The site on this Leminorella toxin posed a problem of mixed chemistry. Acidic loops lay near strands bearing arginines and hydrophobic side chains, so a binder faced both signs of charge as well as nonpolar surface. All structures and binding outcomes here were computer predictions rather than measurements.

Target sequence: MYKLSHLAAIDFASIYEYTLTAFGAAQADDYTNALENILGSIVQSPFIGRAYPDIHQEIRRVDYRHHAIFYRIRKNDVFVLRILHQQMEPLIHFSAEE

Starting antibody Fv: VH: QVQLVQSGAEVKKPGASVKVSCKASGYTFLDSEIHWVRQAPGQRPEWMGWIFPDDGFTKYSQKFQDRVNLTRDTSASTVFMELINLRFEDTAIYYCIRGKRGFPWGQGTLVTVSS VL: EIVLTQSPLSLPVTLGQPASISCRSSQDLRYSNGTNSLNWFQQRPGQSPRRLIYKASNRSSGVPDRFSGSGSGTDFTLRISRVEAEDIGVYYCMQRLKLPLTFGQGTRLEIK

Predicted starting complex, target first:
């Protein structure tokens, strides 16, 4: 199973809202269903994401289309930290530097 | 404005434990890690560990990992640092620090270990 | 662990004159995107440290423009263009590239 952080939940909702506004309900549903399926795949095989050592929160990254999913592996689950657009700089959004 | 308000000074005997609180305000508590450092008189600051308040995930300095425990109470926006088996060399000012946006420090908590 | 070495450790200075503090790192402090994970803190007597500079050269909000940071990789400098009486204290460099977070020894700035 997986859990979303407070910010990841906001990220997910924002992706739906943007896609709904820009492309309509069918595309919003399809894209976010695909994101949920990717999250399911991460739960089944948590090490498929590449390690991201520049952010010392012990996180891994998996990309899907226009977004990157940042998560950590915990003893009994997967904790999703953020779901960011691929063009965003991860160090700005949850890095210790700023 | 961000504030980190720490509990008051403590005097302890060797072998005891201490628990220092750090109450955060002025930002979303869940979204920033909290670091703990200590500073002995005349010394550089020394990192002890950090906690991510959202899920309670922690990392500890190897030096302290057997003696330090970081916890949080999300309903009170408060982090706790517990240090056990106190020694004379643990006498220091202990600080909590927000890991983002200016890296603000709490006011510090003097812990004195004396017999 | 990454060792930071500051020089000088004691810096007597005349009011209105410039001051420079060096910090050398045992390892390259650049993230993969090229930014430097080097910070400068000021600790006035009896106070908590305050961040002056982040990412080697960016001033924190509310820090006077007489403070500047420079350098990259392993060698970094904090410069005060004109020292004022309020600048008395201890200055630390600190890195956040790798855990544990580590600090330099400190540079005590005093008015001579």
């Amino acid at each position: 199973m997986y859990k979303l952080s407070h910010l990841a939940a906001i990220d997910f909702a924002s992706i739906y809202e943007y896609t709904l506004t820009a492309f309509g309900a069918a595309q919003a549903d399809d894209y976010t269903n695909a994101l949920e399926n990717i999250l399911g795949s991460i739960v089944q095989s948590p090490f498929i994401g590449r390690a991201y050592p520049d952010i010392h929160q012990e996180i891994r990254r998996v990309d899907y289309r226009h977004h990157a999913i940042f998560y950590r592996i915990r003893k009994n689950d997967v904790f999703v930290l953020r779901i960011l657009h691929q063009q965003m700089e991860p160090l700005i959004h949850f890095s210790a530097e700023e | 404005q961000v504030q980190l308000v720490q509990s008051g000074a403590e005097v302890k005997k060797p072998g005891a434990s201490v628990k220092v609180s750090c109450k955060a305000s002025g930002y979303t508590f869940l979204d920033s890690e909290i670091h703990w450092v200590r500073q002995a008189p005349g010394q550089r600051p020394e990192w002890m560990g950090w906690i991510f308040p959202d899920d309670g995930f922690t990392k500890y300095s190897q030096k302290f990992q057997d003696r330090v425990n970081l916890t949080r109470d999300t309903s009170a926006s408060t982090v706790f640092m517990e240090l056990i088996n106190l020694r004379f060399e643990d006498t220091a000012i202990y600080y909590c620090i927000r890991g983002k946006r200016g890296f603000p420090w709490g006011q510090g908590t003097l812990v004195t270990v004396s017999s | 662990e990454i060792v930071l070495t500051q020089s000088p450790l004691s810096l007597p200075v005349t009011l209105g004159q410039p001051a420079s503090i060096s910090c050398r790192s045992s390892q390259d402090l650049r993230y993969s995107n090229g930014t430097n994970s080097l910070n400068w803190f000021q600790q006035r007597p009896g106070q908590s440290p305050r961040r002056l500079i982040y990412k080697a050269s960016n001033r924190s909000s509310g820090v006077p423009d007489r403070f500047s940071g420079s350098g990259s990789g392993t060698d970094f400098t904090l410069r005060i263009s004109r020292v004022e009486a309020e600048d008395i204290g201890v200055y630390y460099c600190m890195q956040r590239l790798k855990l544990p977070l580590t600090f330099g020894q400190g540079t005590r700035l005093e008015i001579k």

Binder residues carry H: (heavy) or L: (light), target residues have no prefix, and numbering is sequential along each chain. A script made each variant from the parent sequence, the best design at that point, and only improvements were carried forward. Swaps came in pairs, so individual contributions could only be inferred.

## Variant 1

H:F52E and H:F57E acidified CDR-H2. H:Phe52 had grazed Arg72, Phe79 and Leu81, while H:Phe57 lay against Glu58 and Arg72. The model expected binding to fall sharply. No reliable complex emerged, perhaps because carboxylates were poor substitutes for rings beside hydrophobic residues and Glu58.

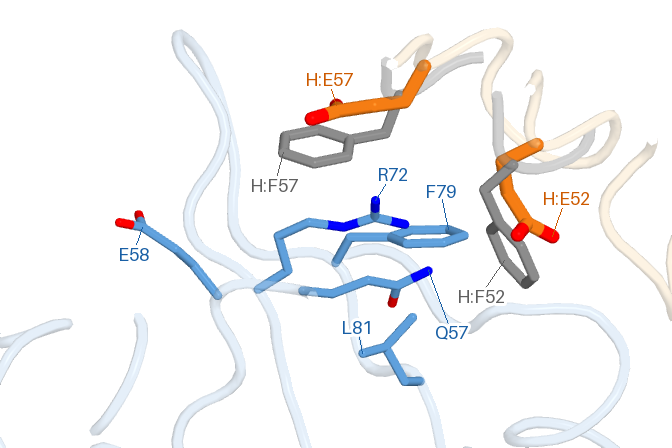
H:F52E and H:F57E near Glu58, Arg72, Phe79 and Leu81, with old side chains gray, new ones orange and target residues blue. These views use one predicted model apiece and draw its polar contacts as dashes; the discussion ignores those that don't recur across predictions.

## Variant 2

H:G99Y enlarged a CDR-H3 residue that brushed Ala96, and L:S37D replaced a CDR-L1 hydrogen-bond partner of Glu97. After these swaps, the predicted affinity was about the same. Neither new residue held a contact, but new bonds elsewhere, including a salt bridge from L:Arg96 to Glu97, may have compensated. The parent sequence stayed.

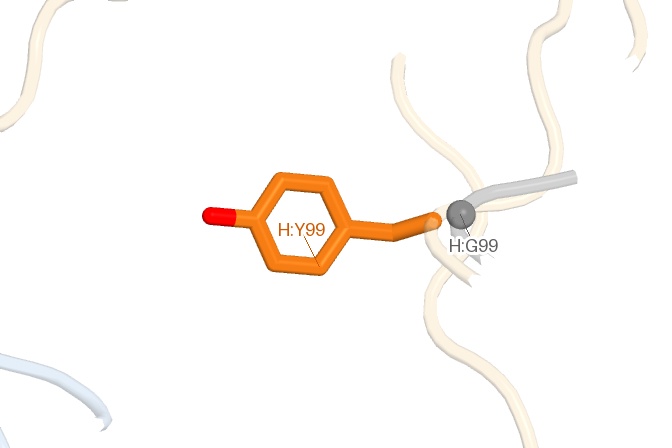
H:G99Y, with no target residue near enough to draw.

## Variant 3

L:S60D in CDR-L2 and L:L99Y in CDR-L3 altered residues without stable target contacts. This binder was predicted to bind more weakly than the parent sequence. L:Tyr99 only skimmed His56, and framework L:Arg51 lost its salt bridge to Glu98. Although L:Asp60 made no steady contact, its charge may have disfavored the acidic target tail.

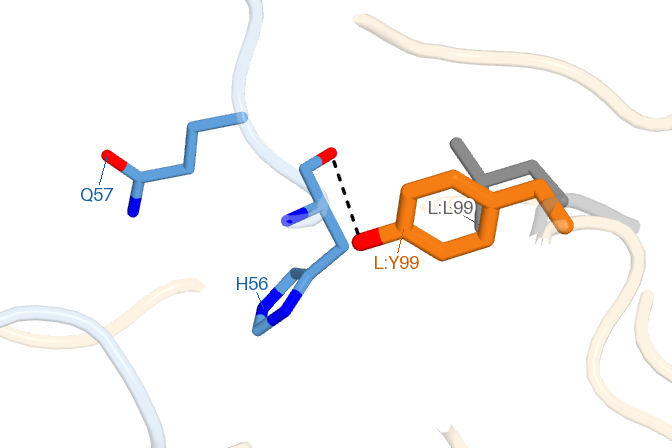
L:L99Y near His56 and Gln57.

## Variant 4

L:S37Y replaced the serine bonded to Glu97, and L:R96I the CDR-L3 arginine resting on Ala96. With both, computed binding came out far weaker. The model found no convincing pose. Since variant 2 had tolerated losing the serine's bond, tyrosine's bulk or isoleucine's branched shape seemed likelier causes.

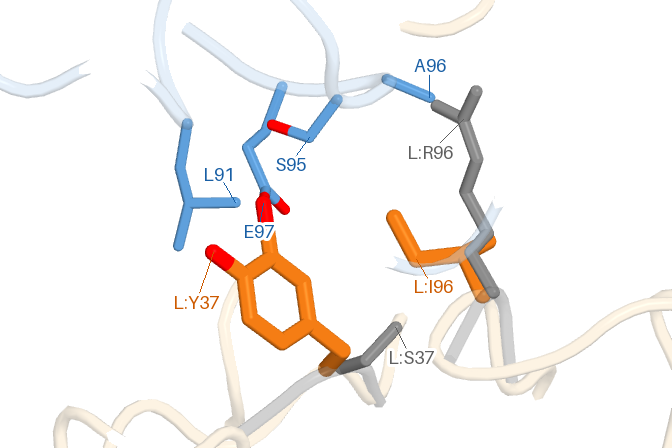
L:S37Y and L:R96I near Leu91, Ala96 and Glu97.

## Variant 5

H:F57K replaced the ring against Glu58 and Arg72, while L:S60D again changed a noncontacting serine. The model expected a steep drop in binding. The complex could not be placed reliably. Lysine might have complemented Glu58, but it faced Arg72 without a flat stacking surface, and L:Asp60 may have added a penalty.

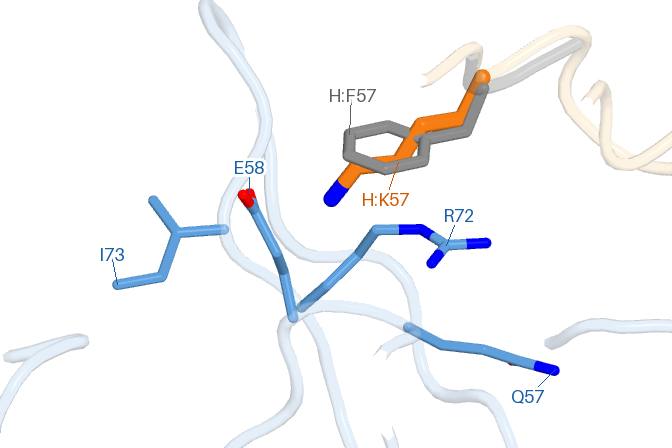
H:F57K near Glu58 and Arg72, with the variant overlaid on the earlier pose.

## Variant 6

H:F57Y added a hydroxyl to the ring beside Glu58 and Arg72, and L:R96Y replaced the arginine on Ala96. Afterward, the predicted affinity was higher, and this became the parent sequence. The pose shifted: H:Tyr57 lay against Arg72, L:Tyr96 grazed Ile55, and L:Leu99 settled onto Ile55. Keeping a ring against arginine while adding nonpolar contact plausibly helped.

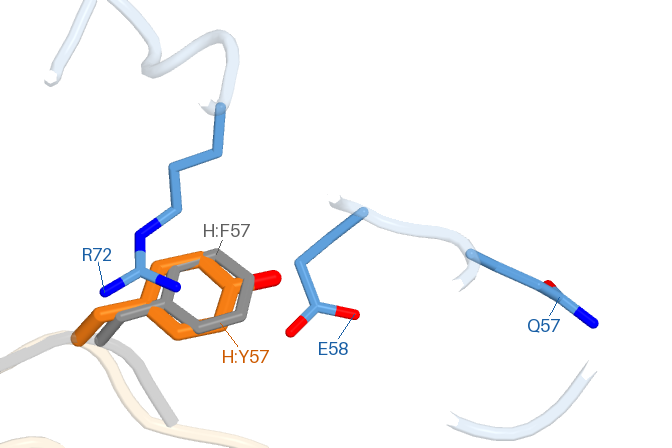
H:F57Y near Gln57, Glu58 and Arg72.

## Variant 7

H:D55P removed a CDR-H2 aspartate that bridged Arg72 and Arg74 and touched Phe79. L:S32G trimmed a CDR-L1 serine with only a glancing contact to Pro53. This binder was predicted to bind far more weakly. No dependable pose remained, probably because proline could not pair with the arginines and constrained the loop.

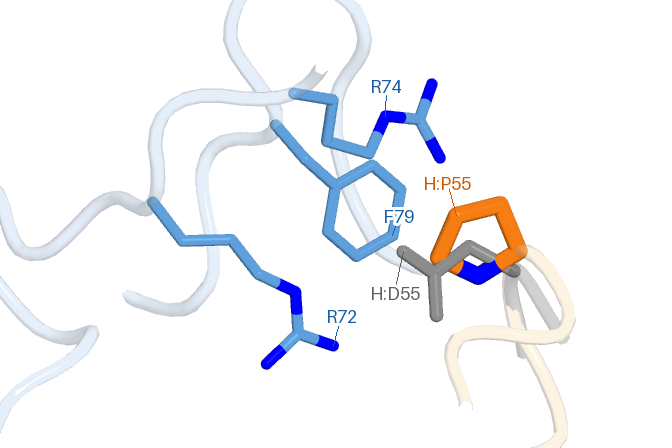
H:D55P near Arg72, Arg74 and Phe79, with the variant overlaid on the earlier pose.

## Variant 8

H:D31L replaced a CDR-H1 aspartate that hydrogen-bonded to His6 and touched Leu7. L:Y31D replaced a CDR-L1 tyrosine that bonded to His56 and contacted Pro53 and Leu91. With these swaps, modelled binding came out much weaker. No credible complex formed. Leucine could not retain the hydrogen bond, and a short acid probably suited the loop around Asp54 poorly.

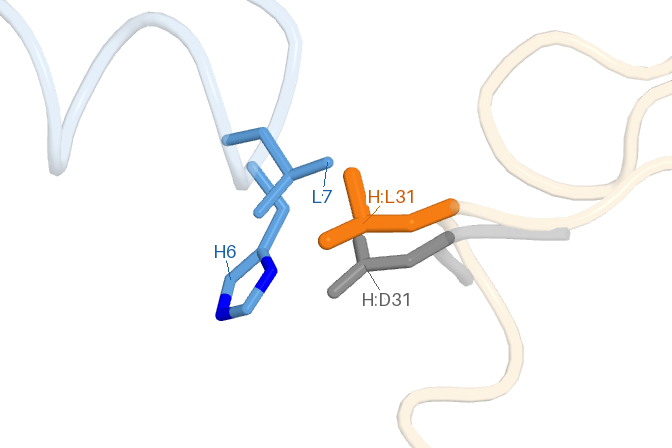
H:D31L near His6 and Leu7, with the variant overlaid on the earlier pose.

## Variant 9

H:F52I replaced the ring on Phe79, and L:S61N changed a CDR-L2 serine with a backbone hydrogen bond to Glu98. The model expected binding to fall markedly. The pose became uncertain, possibly because branched isoleucine, although hydrophobic, could not reproduce the ring's fit.

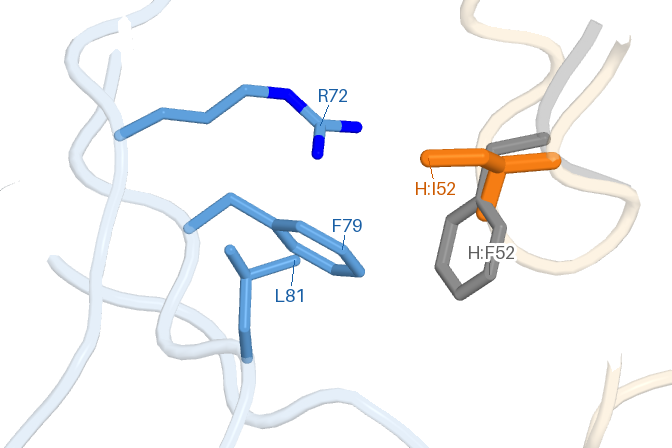
H:F52I near Arg72, Phe79 and Leu81.

## Variant 10

H:R101F replaced a CDR-H3 arginine that skimmed Glu97 and Glu98, and L:K98Q neutralized a CDR-L3 lysine against Asp54. After this pair, the computed affinity was higher, making it the parent sequence. H:Phe101 nestled against Ile92, Ser95, Ala96 and Glu97, whereas L:Gln98 held no contact. H:Lys100 gained a salt bridge to Asp54, and H:Tyr57 and H:Arg98 gained hydrogen bonds to Glu58 and the Glu98 backbone, respectively. A well-seated ring apparently offered more than a loosely placed charge.

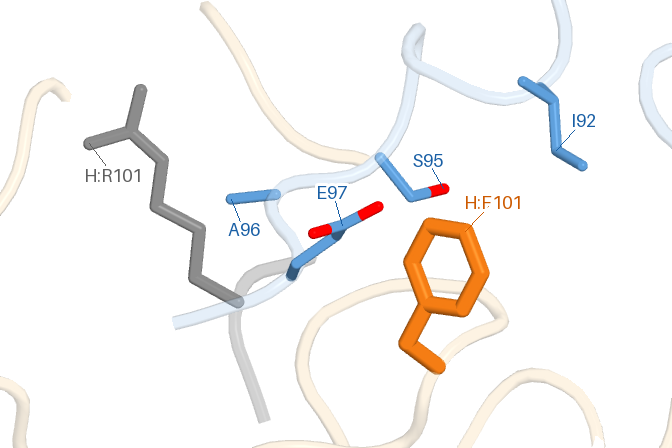
H:R101F near Ile92, Ser95, Ala96 and Glu97, with the old binder overlaid on the new pose.

## Variant 11

H:W50Y shrank the CDR-H2 ring against His56, while L:L101W enlarged a CDR-L3 residue grazing Ile55. This binder was predicted to bind much more weakly. In a shifted pose, H:Tyr50 bonded to Glu58 and L:Trp101 to Gln57, but the three polar links gained in variant 10 vanished. Redistributing bulk had probably unseated the interface.

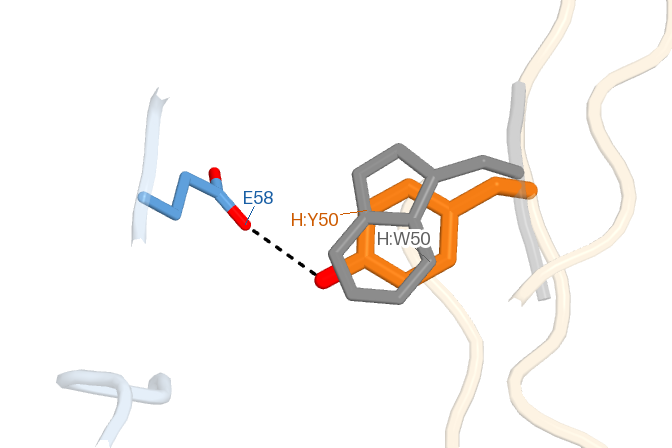
H:W50Y near Glu58, with the old binder overlaid on the new pose.

## Variant 12

H:E33H replaced a CDR-H1 glutamate bonded to His56 and Ser95, and L:K55E reversed a CDR-L2 charge paired with Glu97. With both, predicted binding came out far weaker. H:His33 kept the His56 bond but not the one to Ser95, L:Glu55 disengaged, and H:Lys100 lost its Asp54 salt bridge. Repulsion from the acidic tail was a likely contributor.

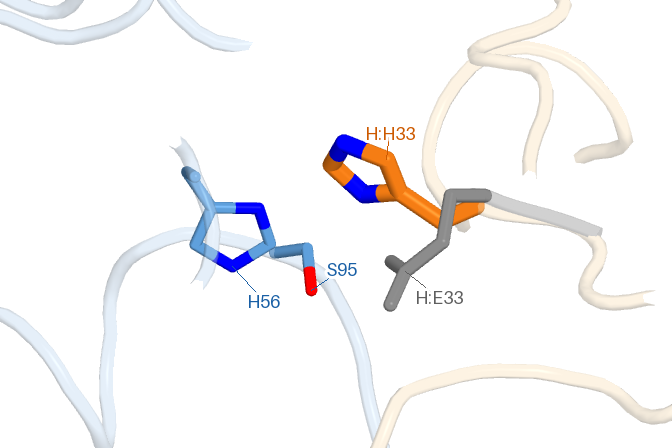
H:E33H near His56 and Ser95.

## Variant 13

L:Y31R replaced a tyrosine by then bonded to the Pro53 backbone, and L:K55R replaced the lysine paired with Glu97. The model expected binding to rise, and this became the parent sequence. L:Arg31 bonded to the Asp54 backbone and lay against Asp54 and Leu91, while L:Arg55 preserved the salt bridge. L:Ser32 bonded to Asp54 and H:Lys100 to the Ile55 backbone, although salt bridges to Asp54 and Glu58 were lost. Arginine's reach and hydrogen-bond donors seemed to suit this acidic loop.

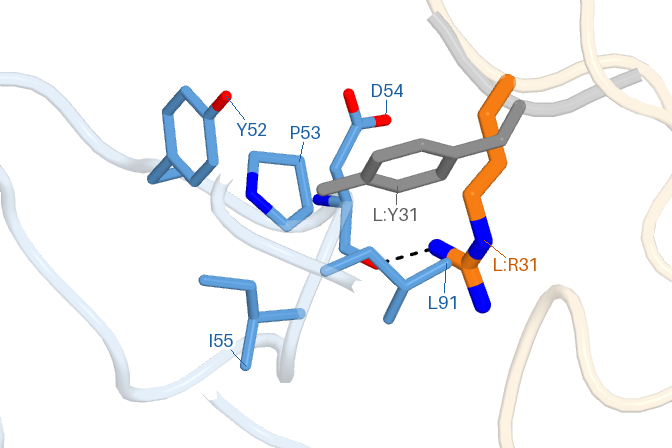
L:Y31R near Pro53, Asp54, Ile55 and Leu91.

## Variant 14

H:F103R replaced a CDR-H3 ring against Glu98, and L:S61Y replaced the serine with a backbone bond to that same residue. After these swaps, the predicted affinity was lower. H:Arg103 scarcely reached Glu98, L:Tyr61 held no contact, and L:Tyr54 left Glu97. Complementary charge apparently could not make up for a looser fit.

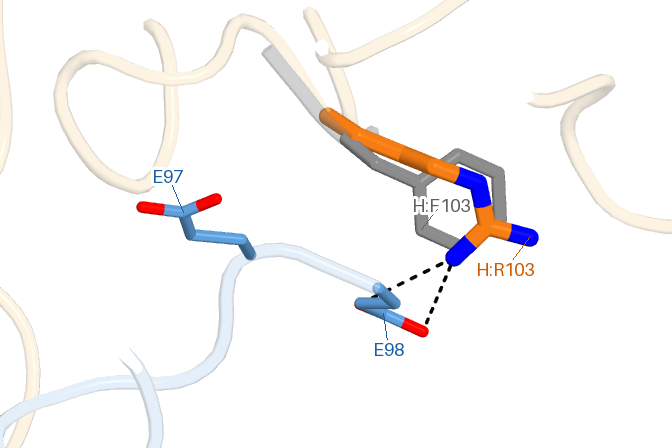
H:F103R near Glu97 and Glu98.

## Variant 15

H:D55Y removed the aspartate bridging Arg72 and Arg74, while L:R31Y reverted the arginine against Asp54 and Leu91. This binder was predicted to bind far more weakly. No trustworthy pose was found. Because earlier parent sequences had tolerated L:Tyr31, the missing carboxylate was the likelier cause, consistent with variant 7.

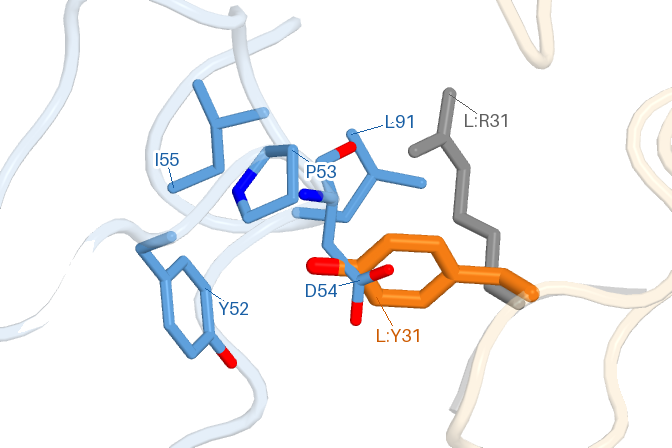
L:R31Y near Asp54, Ile55 and Leu91, with the variant overlaid on the earlier pose.

## Variant 16

H:F52I replaced the ring now touching both Phe79 and Leu81, and L:S61D acidified the position bonded to Glu98. With this pair, computed binding came out much weaker. The pose moved, H:Ile52 met Gln57 instead, L:Asp61 lost contact, and H:Glu33 released His56. Both poorer hydrophobic fit and repulsion from Glu98 could have contributed.

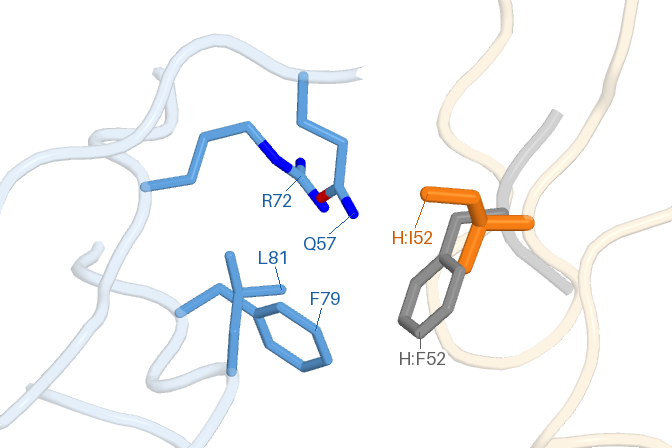
H:F52I near Gln57, Arg72, Phe79 and Leu81.

## Variant 17

H:F52Y added a hydroxyl to the ring on Phe79 and Leu81, and H:Y57S removed the ring against Glu58 and Arg72. The model expected binding to fall sharply. No reliable complex emerged. Serine probably left Arg72 uncovered, and the hydroxyl may have suited the hydrophobic patch poorly.

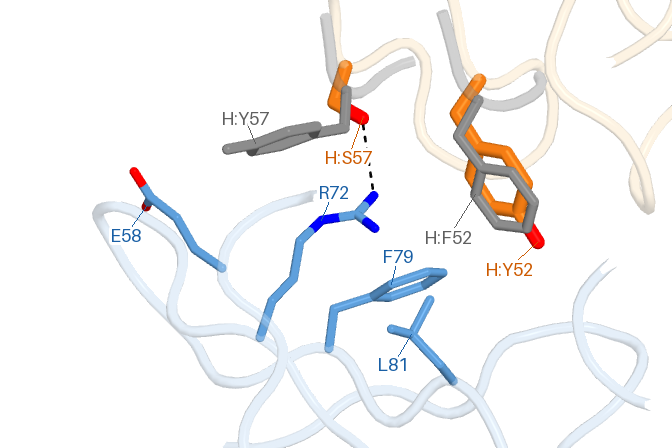
H:F52Y and H:Y57S near Glu58, Arg72, Phe79 and Leu81.

## Final design

Variant 13 was the best overall, carrying H:F57Y, H:R101F, L:Y31R, L:K55R, L:R96Y and L:K98Q. Its interface was modelled confidently, and its predicted binding far exceeded that of the starting design.

Final sequence: VH: QVQLVQSGAEVKKPGASVKVSCKASGYTFLDSEIHWVRQAPGQRPEWMGWIFPDDGYTKYSQKFQDRVNLTRDTSASTVFMELINLRFEDTAIYYCIRGKFGFPWGQGTLVTVSS VL: EIVLTQSPLSLPVTLGQPASISCRSSQDLRRSNGTNSLNWFQQRPGQSPRRLIYRASNRSSGVPDRFSGSGSGTDFTLRISRVEAEDIGVYYCMQYLQLPLTFGQGTRLEIK

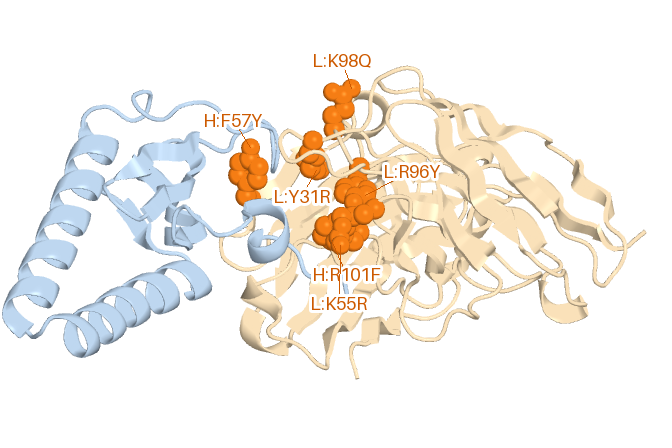
The final complex, with the target pale blue, the binder pale orange and side chains differing from the start as orange spheres.

On the target's strands, the predictions favored H:Asp55 against Arg72 and Arg74, H:Phe52 on Phe79 and Leu81, and an aromatic ring at H:57 beside Arg72. The histidines were served by H:Asp31 at His6 and by H:Glu33 and H:Trp50 at His56. Along the target's tail, the predictions favored the rings of H:Phe101 and H:Phe103, a cation at L:55 for Glu97, and L:Ser61 beside Glu98. The Asp54 loop suited hydrogen-bond donors such as L:Arg31, L:Ser32 and H:Lys100.

Although no swap was tested alone, the predictions argued against replacing H:Phe52 or H:Asp55, losing the ring at H:57, or adding acids to CDR-L2. Charge appeared to help only where the side chain also fitted.